An antibody against THEM4, substitution by substitution

A glutamate on a helix of the acyl-coenzyme A thioesterase THEM4, from Paenibacillaceae, sits where two loops of this antibody Fv meet. Around it lie an arginine-bearing loop and a strand rich in acids. The structures and binding changes described here are all computed predictions, with none measured in an experiment.

Target sequence: MDTANGRSRMEHLSEIARNTFWGYVGCELEFMDEKKVIVTLDVREHHLNLIGILHGGVHTTLLDSAMGIIAMAARPGEDVVTSSMNVHFTSPVRIGKVTVIAEILHTSGKTITTQGTLRSADDTLCALATASFRIIEKKA

Starting Fv: VH: QVQLQESGPGLVKPSETLSLTCTVSGFSVSFSSWHWVRQAPGKGLEWLGVIDDEGGTAYNTPFTSRLTISVDTSKNQFSLKLSSVTAADTAVYYCARTLNFALTHWGQGTLVTVSS VL: EIVLTQSPDFQSVTPKEKVTITCRASQSVKDYLHWYQQKPDQSPKLLIKWANTLQSGIPSRFSGSGSGTDFTLTINSLEAEDAATYYCQQSKDDPYTFGQGTKLEIK

Numbering runs sequentially along each chain, without a standard antibody scheme. Binder residues carry VH or VL, and unprefixed residues, like that glutamate, Glu11, belong to the target. Each mutant is built on the baseline, the best design so far, and compared with it.

Q: Suppose someone swaps in VL Asp93→Arg. Is that an upgrade for binding?

A: No, the prediction is more of a wash. This CDR-L3 aspartate sits near the like charge of target Asp2. Arginine removes that pairing but only grazes Arg7, suggesting the repulsion costs little. The baseline stays.

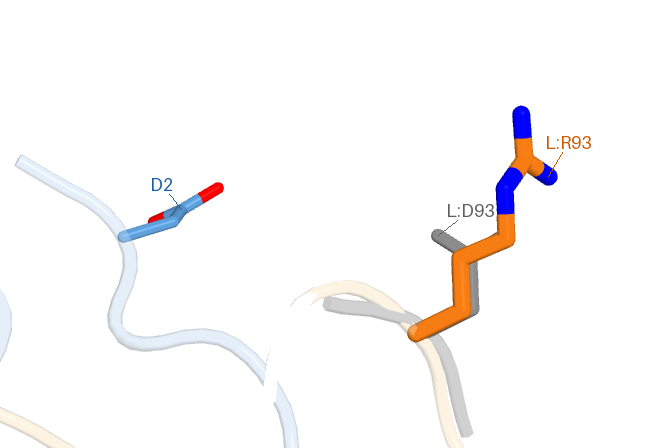
VL Asp93→Arg beside target Asp2, with the old side chain gray, the new one orange and target residues blue. Here and below, any dashes link polar atoms that lie close in one sampled model; the text follows the consensus of the predictions, so the two can differ.

Q: Would you expect VH Phe27→Ala/Phe31→Leu to loosen the binder's hold?

A: Yes, the modelled hold loosens greatly. These CDR-H1 rings rest against target Phe31 and Asp33, respectively. The mutant cannot be placed reliably, so its contacts are unknown, but lost aromatic surface is a plausible cause.

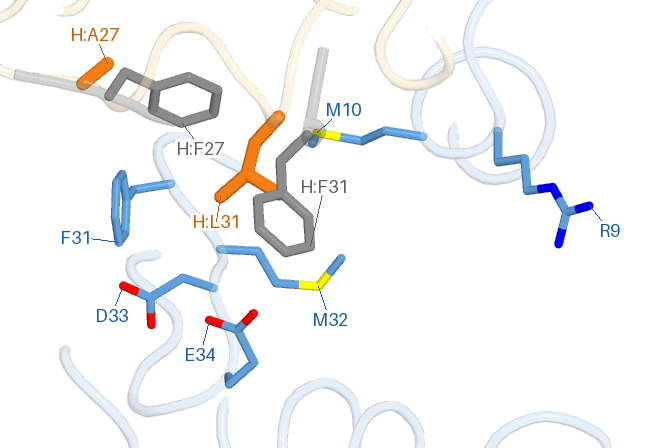
VH Phe27→Ala/Phe31→Leu with target Phe31, Met32 and Asp33.

Q: Does VH Ser33→Thr/Val50→Tyr make a better binder?

A: No, a worse one is predicted. The CDR-H1 serine hydrogen-bonds to Glu11 and the backbone of Gly6 and Ser8, while the CDR-H2 valine lies against Gly6. Larger side chains may crowd this close approach, though the new arrangement is uncertain.

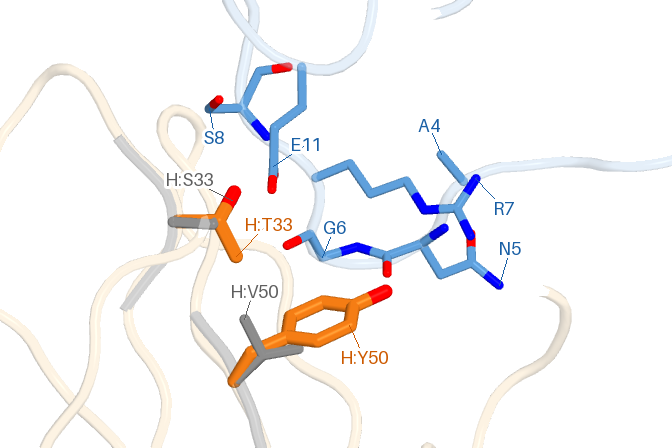
VH Ser33→Thr/Val50→Tyr laid onto the baseline's pose, with target Gly6, Ser8 and Glu11.

Q: Should VH Ser33→Glu/Val50→Thr bind worse than the baseline?

A: Yes, it is expected to bind far worse. No dependable structure emerges, but an acid in place of the serine could repel Glu11, and threonine puts a polar group where valine meets Gly6.

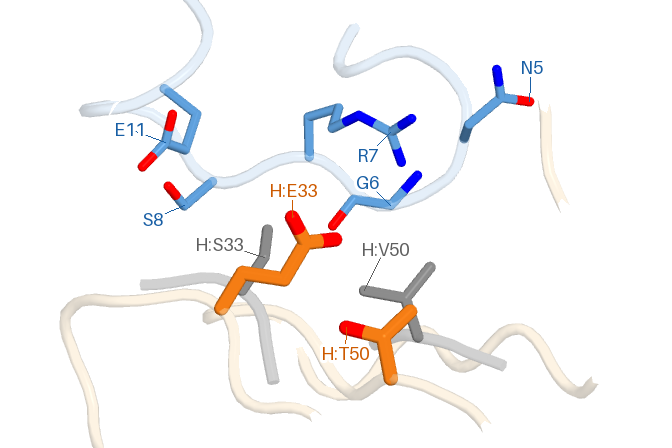
VH Ser33→Glu/Val50→Thr with target Gly6, Ser8 and Glu11.

Q: What does VL Lys49→Asn/Thr53→Tyr do to affinity?

A: It lowers predicted affinity. The framework lysine forms a salt bridge with Glu28, which the CDR-L2 threonine only brushes. The new contacts are unresolved, but neutral asparagine cannot replace that charge, and tyrosine may add awkward bulk.

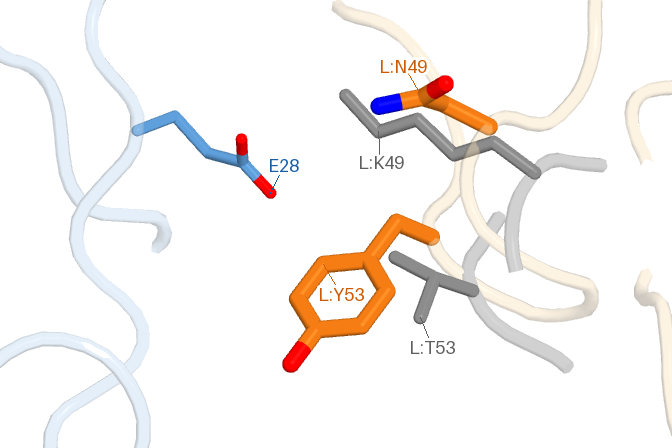
VL Lys49→Asn/Thr53→Tyr beside target Glu28.

Q: Does VH Phe31→Tyr/VL Trp50→His bind more tightly than the baseline?

A: No, about as tightly in the model. Tyrosine keeps the contact with Asp33, adds Met32 and hydrogen-bonds to Glu34. In CDR-L2, histidine lies against Arg18 as tryptophan does, and adds a hydrogen bond. Elsewhere, VH Arg97 gains a bond to Glu30's backbone while VH Ser33 loses its bond to Ser8. The contacts leave the lack of gain unexplained, and neither substitution is kept.

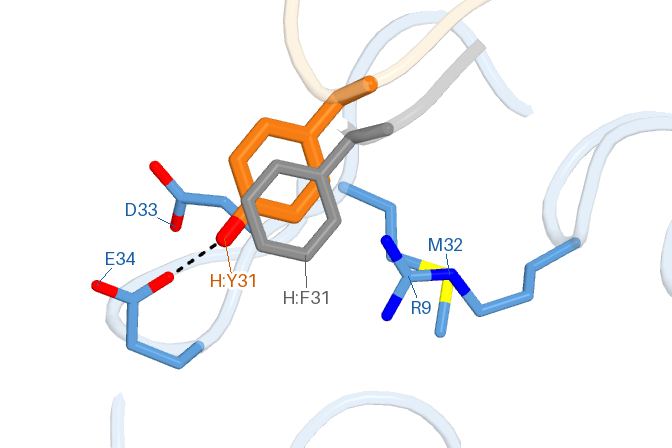
VH Phe31→Tyr with target Met32, Asp33 and Glu34.

Q: Suppose VH Phe101→Asp goes in. Is that an upgrade?

A: No, a predicted downgrade. This CDR-H3 ring nestles against Arg7, Glu11 and Glu15, and its backbone bonds to Glu11. Aspartate yields no trustworthy pose, probably because it trades nonpolar surface for a negative charge beside the glutamates.

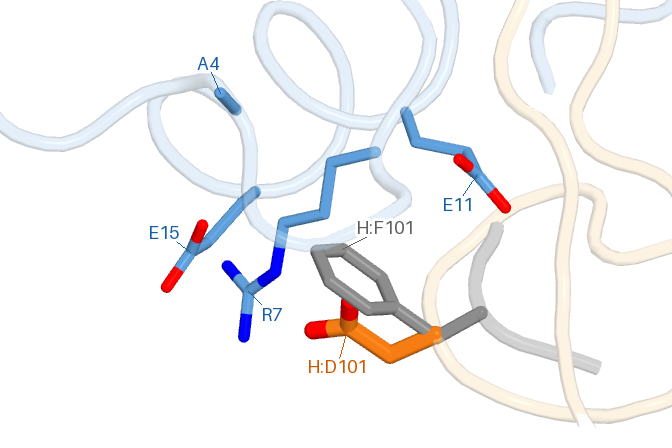
VH Phe101→Asp with target Arg7, Glu11 and Glu15.

Q: Would you expect VH Leu99→His/Phe101→Trp to loosen the hold?

A: No, the computed hold tightens. Where the CDR-H3 leucine leans on Met10 and Glu30, histidine touches Glu28 and hydrogen-bonds to Glu30 and Leu29's backbone. Tryptophan keeps phenylalanine's neighbours, though the hydrogen bond now goes to Glu11's backbone. VH Glu54 also gains a salt bridge with Arg9. A hydrogen-bond donor plausibly suits the acidic strand, but the credit cannot be divided. Both substitutions enter the baseline.

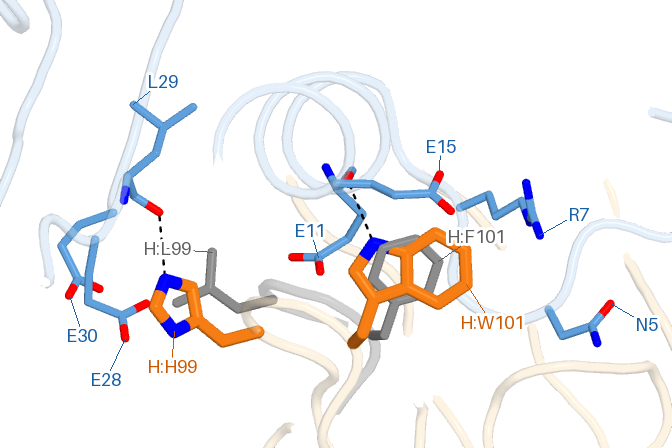
VH Leu99→His/Phe101→Trp with target Arg7, Glu11, Leu29 and Glu30.

Q: Does VH Ala58→Tyr/VL Tyr32→His make a better binder?

A: No, a far worse one by prediction. The CDR-H2 alanine skims Ala4 and Asn5, while the CDR-L1 tyrosine rests on Glu15 and hydrogen-bonds to it. Crowding at the first site or lost reach at the second could be responsible, but the mutant's placement is uncertain.

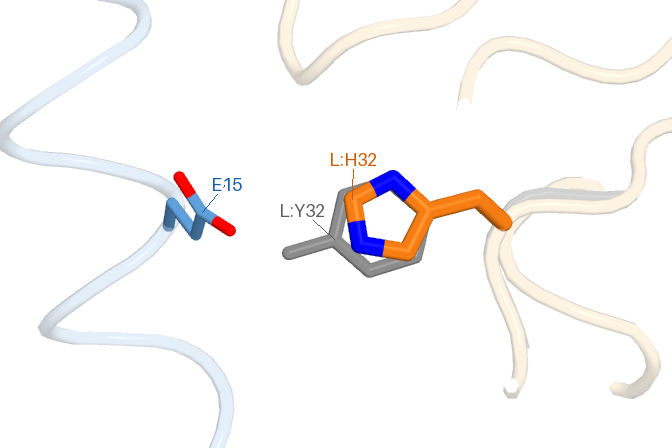
VL Tyr32→His beside target Glu15.

Q: Should VH Ser32→Leu/Trp101→Pro bind worse than the baseline?

A: Yes, much worse in the model. The CDR-H1 serine hardly reaches Ser8, whereas the tryptophan covers Arg7, Glu11 and Glu15. Proline removes that broad ring and the backbone NH, and may distort CDR-H3. With no reliable structure, leucine's share remains open.

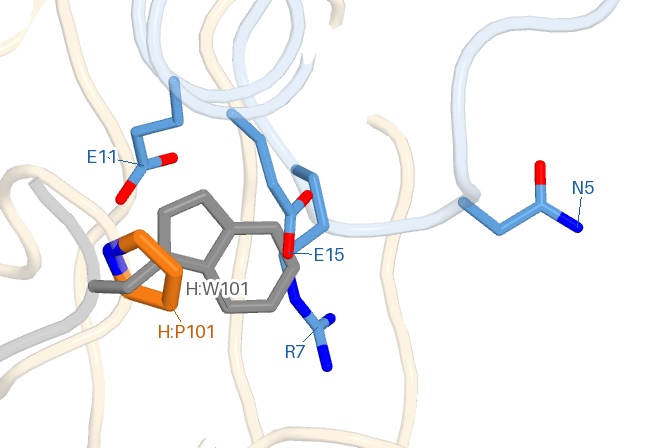
VH Trp101→Pro with target Arg7, Glu11 and Glu15.

Q: What does VH Asn100→Arg/VL Lys49→Asp do to affinity?

A: Predicted affinity falls sharply. Both original residues engage Glu28, the CDR-H3 asparagine by hydrogen bond and the lysine by salt bridge. The new geometry is unclear, but aspartate likely repels Glu28, and arginine may be too long to compensate.

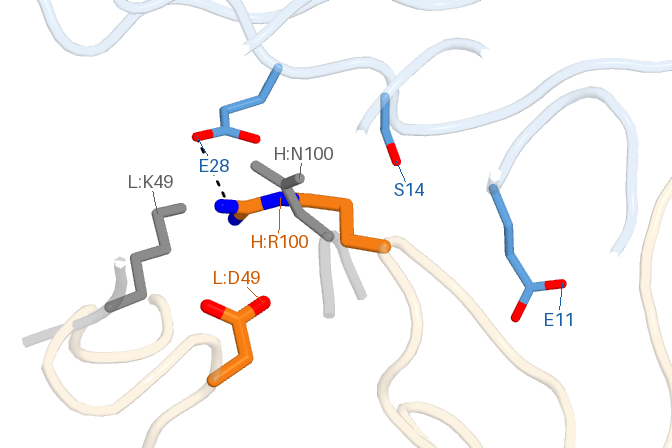
VH Asn100→Arg/VL Lys49→Asp with target Ser14 and Glu28.

Q: Does VH Asn100→Ser bind more tightly than the baseline?

A: No, less tightly, the model says. Serine preserves asparagine's hydrogen bond to Glu28, but neighbouring VH His99 loses its bond to Glu30. The shorter side chain may let the loop settle differently.

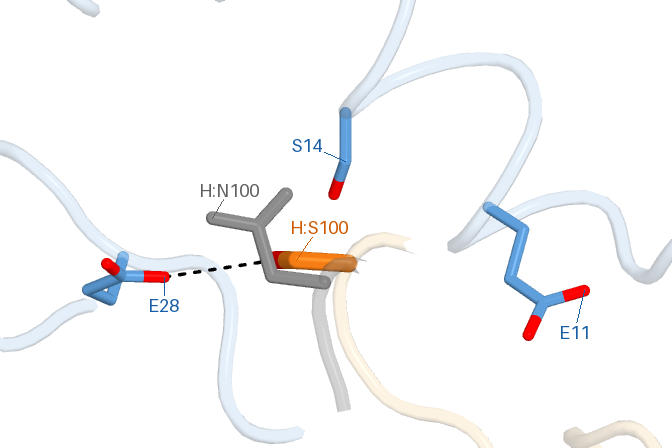
VH Asn100→Ser with target Glu11, Ser14 and Glu28.

Q: Suppose someone tries VH His99→Leu/VL Trp50→His. Is that an upgrade?

A: No, a large predicted downgrade. Leucine cannot make histidine's side-chain hydrogen bonds to Leu29 and Glu30, and the VL substitution shrinks the ring facing Arg18. Both may matter, though no convincing pose shows how.

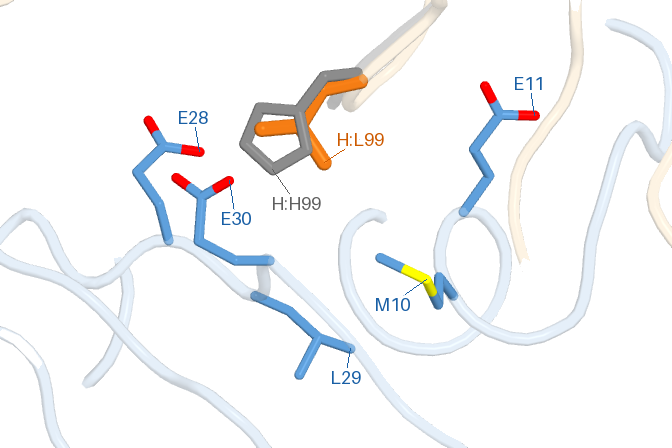
VH His99→Leu with target Met10, Leu29 and Glu30.

Q: Would you expect VH His99→Ile/VL Trp50→His to loosen the hold?

A: Yes, the predicted hold weakens greatly. Isoleucine likewise offers the strand no side-chain hydrogen bonds, and the complex is again unresolved. Because both mutants share the VL substitution, neither isolates VH position 99.

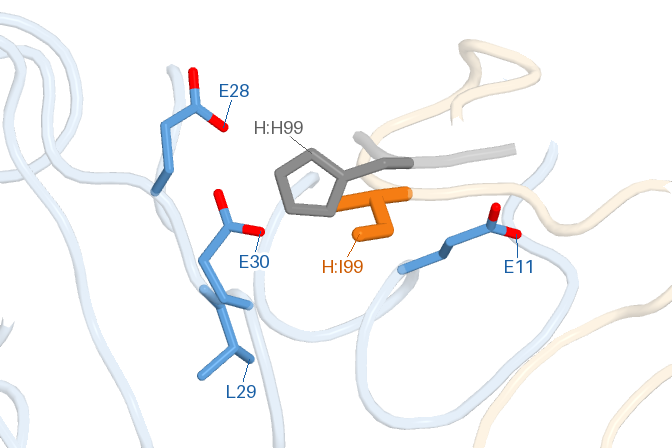
VH His99→Ile with target Glu28, Leu29 and Glu30.

Q: Does VH Trp101→Leu make a better binder?

A: Yes, it is predicted to. Leucine gives up tryptophan's contact with Glu15 but stays against Arg7 and Glu11, bonding to the latter through its own backbone. VH Glu54 settles against Arg9 and VH Ala58 against Asn5, while VH Thr98 loses its packing with Glu11. A smaller nonpolar side chain may let the surrounding loops seat better. Leucine joins the baseline.

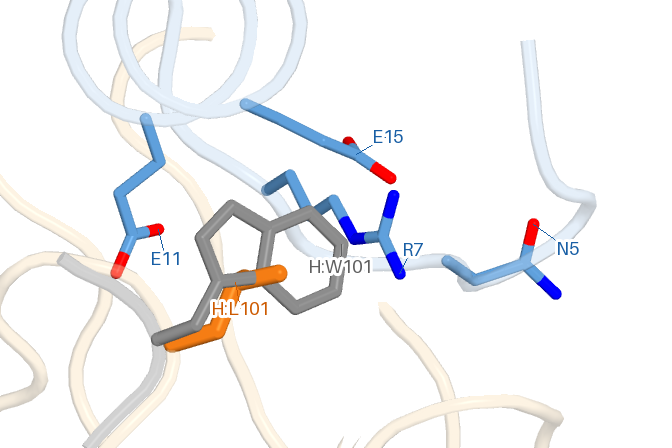
VH Trp101→Leu with target Arg7, Glu11 and Glu15.

Q: Should VH Asp52→Asn/Thr98→Ser bind worse than the baseline?

A: No, it is expected to bind better. The CDR-H2 aspartate simply rests on Gly6. Asparagine also touches Arg7 and hydrogen-bonds to the backbone of Asn5 and Arg7, plausibly because an amide can donate where a carboxylate cannot. In CDR-H3, serine keeps threonine's bond to Glu11, while elsewhere VH Ala58 slips off Asn5. Both substitutions carry forward, their separate contributions unknown.

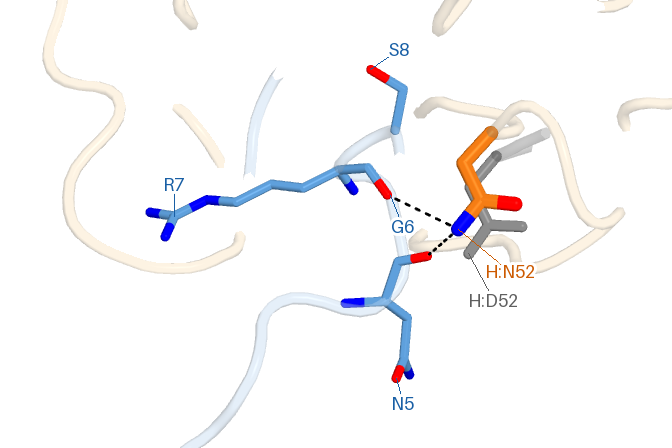
VH Asp52→Asn with target Asn5, Gly6 and Arg7.

Q: What does VH Glu54→Asp/VL Trp50→His do to affinity?

A: It greatly lowers computed affinity. The CDR-H2 glutamate lies along Arg9 and forms a salt bridge with it, whereas the shorter aspartate makes no lasting contact. VH Asp53 also loses its bridge to Arg9 and VH Asn52 its bond to Asn5, although VH Ala58 regains Asn5. Histidine keeps the contact with Arg18 and adds a hydrogen bond. This suggests trouble in CDR-H2 without clearing the VL substitution, and neither is kept.

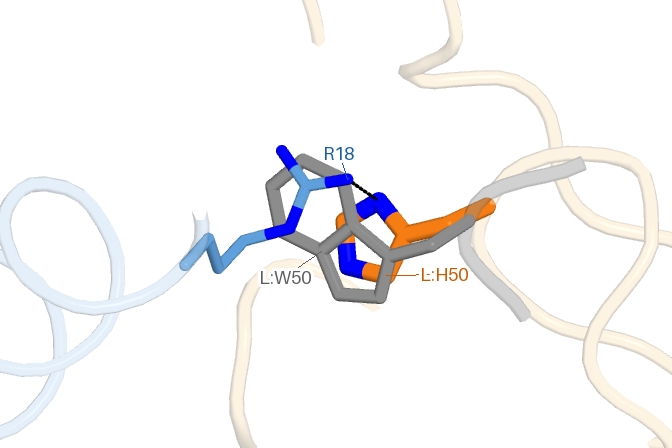
VL Trp50→His beside target Arg18.

The best design overall carries VH Asp52→Asn/Thr98→Ser/Leu99→His/Phe101→Leu, with VL unchanged. It is predicted to bind far better than the start, and its interface is modelled with confidence.

Final Fv: VH: QVQLQESGPGLVKPSETLSLTCTVSGFSVSFSSWHWVRQAPGKGLEWLGVINDEGGTAYNTPFTSRLTISVDTSKNQFSLKLSSVTAADTAVYYCARSHNLALTHWGQGTLVTVSS VL: EIVLTQSPDFQSVTPKEKVTITCRASQSVKDYLHWYQQKPDQSPKLLIKWANTLQSGIPSRFSGSGSGTDFTLTINSLEAEDAATYYCQQSKDDPYTFGQGTKLEIK

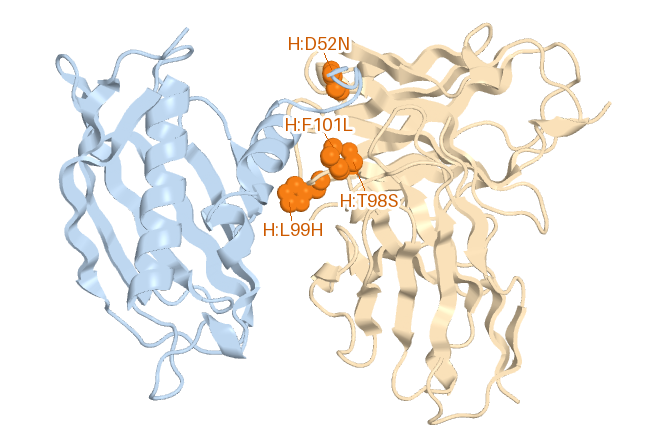
The whole final complex, with the target pale blue, the binder pale orange and side chains that differ from the start as orange spheres.

So what does this target want? Around Glu11, the predictions favor small hydroxyl side chains at VH 33 and 98 and a nonpolar one at VH 101, where leucine outdoes tryptophan. Exposed target backbone appears to suit hydrogen-bond donors, with VH Asn52 facing Asn5 and Arg7, and VH His99 facing Leu29.

The favored designs also give the target's charges partners that can reach them: VH Asp53 and VH Glu54 for Arg9, and VL Lys49 and VH Asn100 for Glu28. They retain aromatic rings at VH 27 and 31 and at VL 32 and 50.

The predictions argue against acids facing Glu11, Glu15 or Glu28, extra bulk against the Gly6 loop, proline at VH 101, and shorter side chains at VH 54 or 100. Most of these warnings come from paired substitutions, so the clearest are those tested alone: aspartate at VH 101 and serine at VH 100.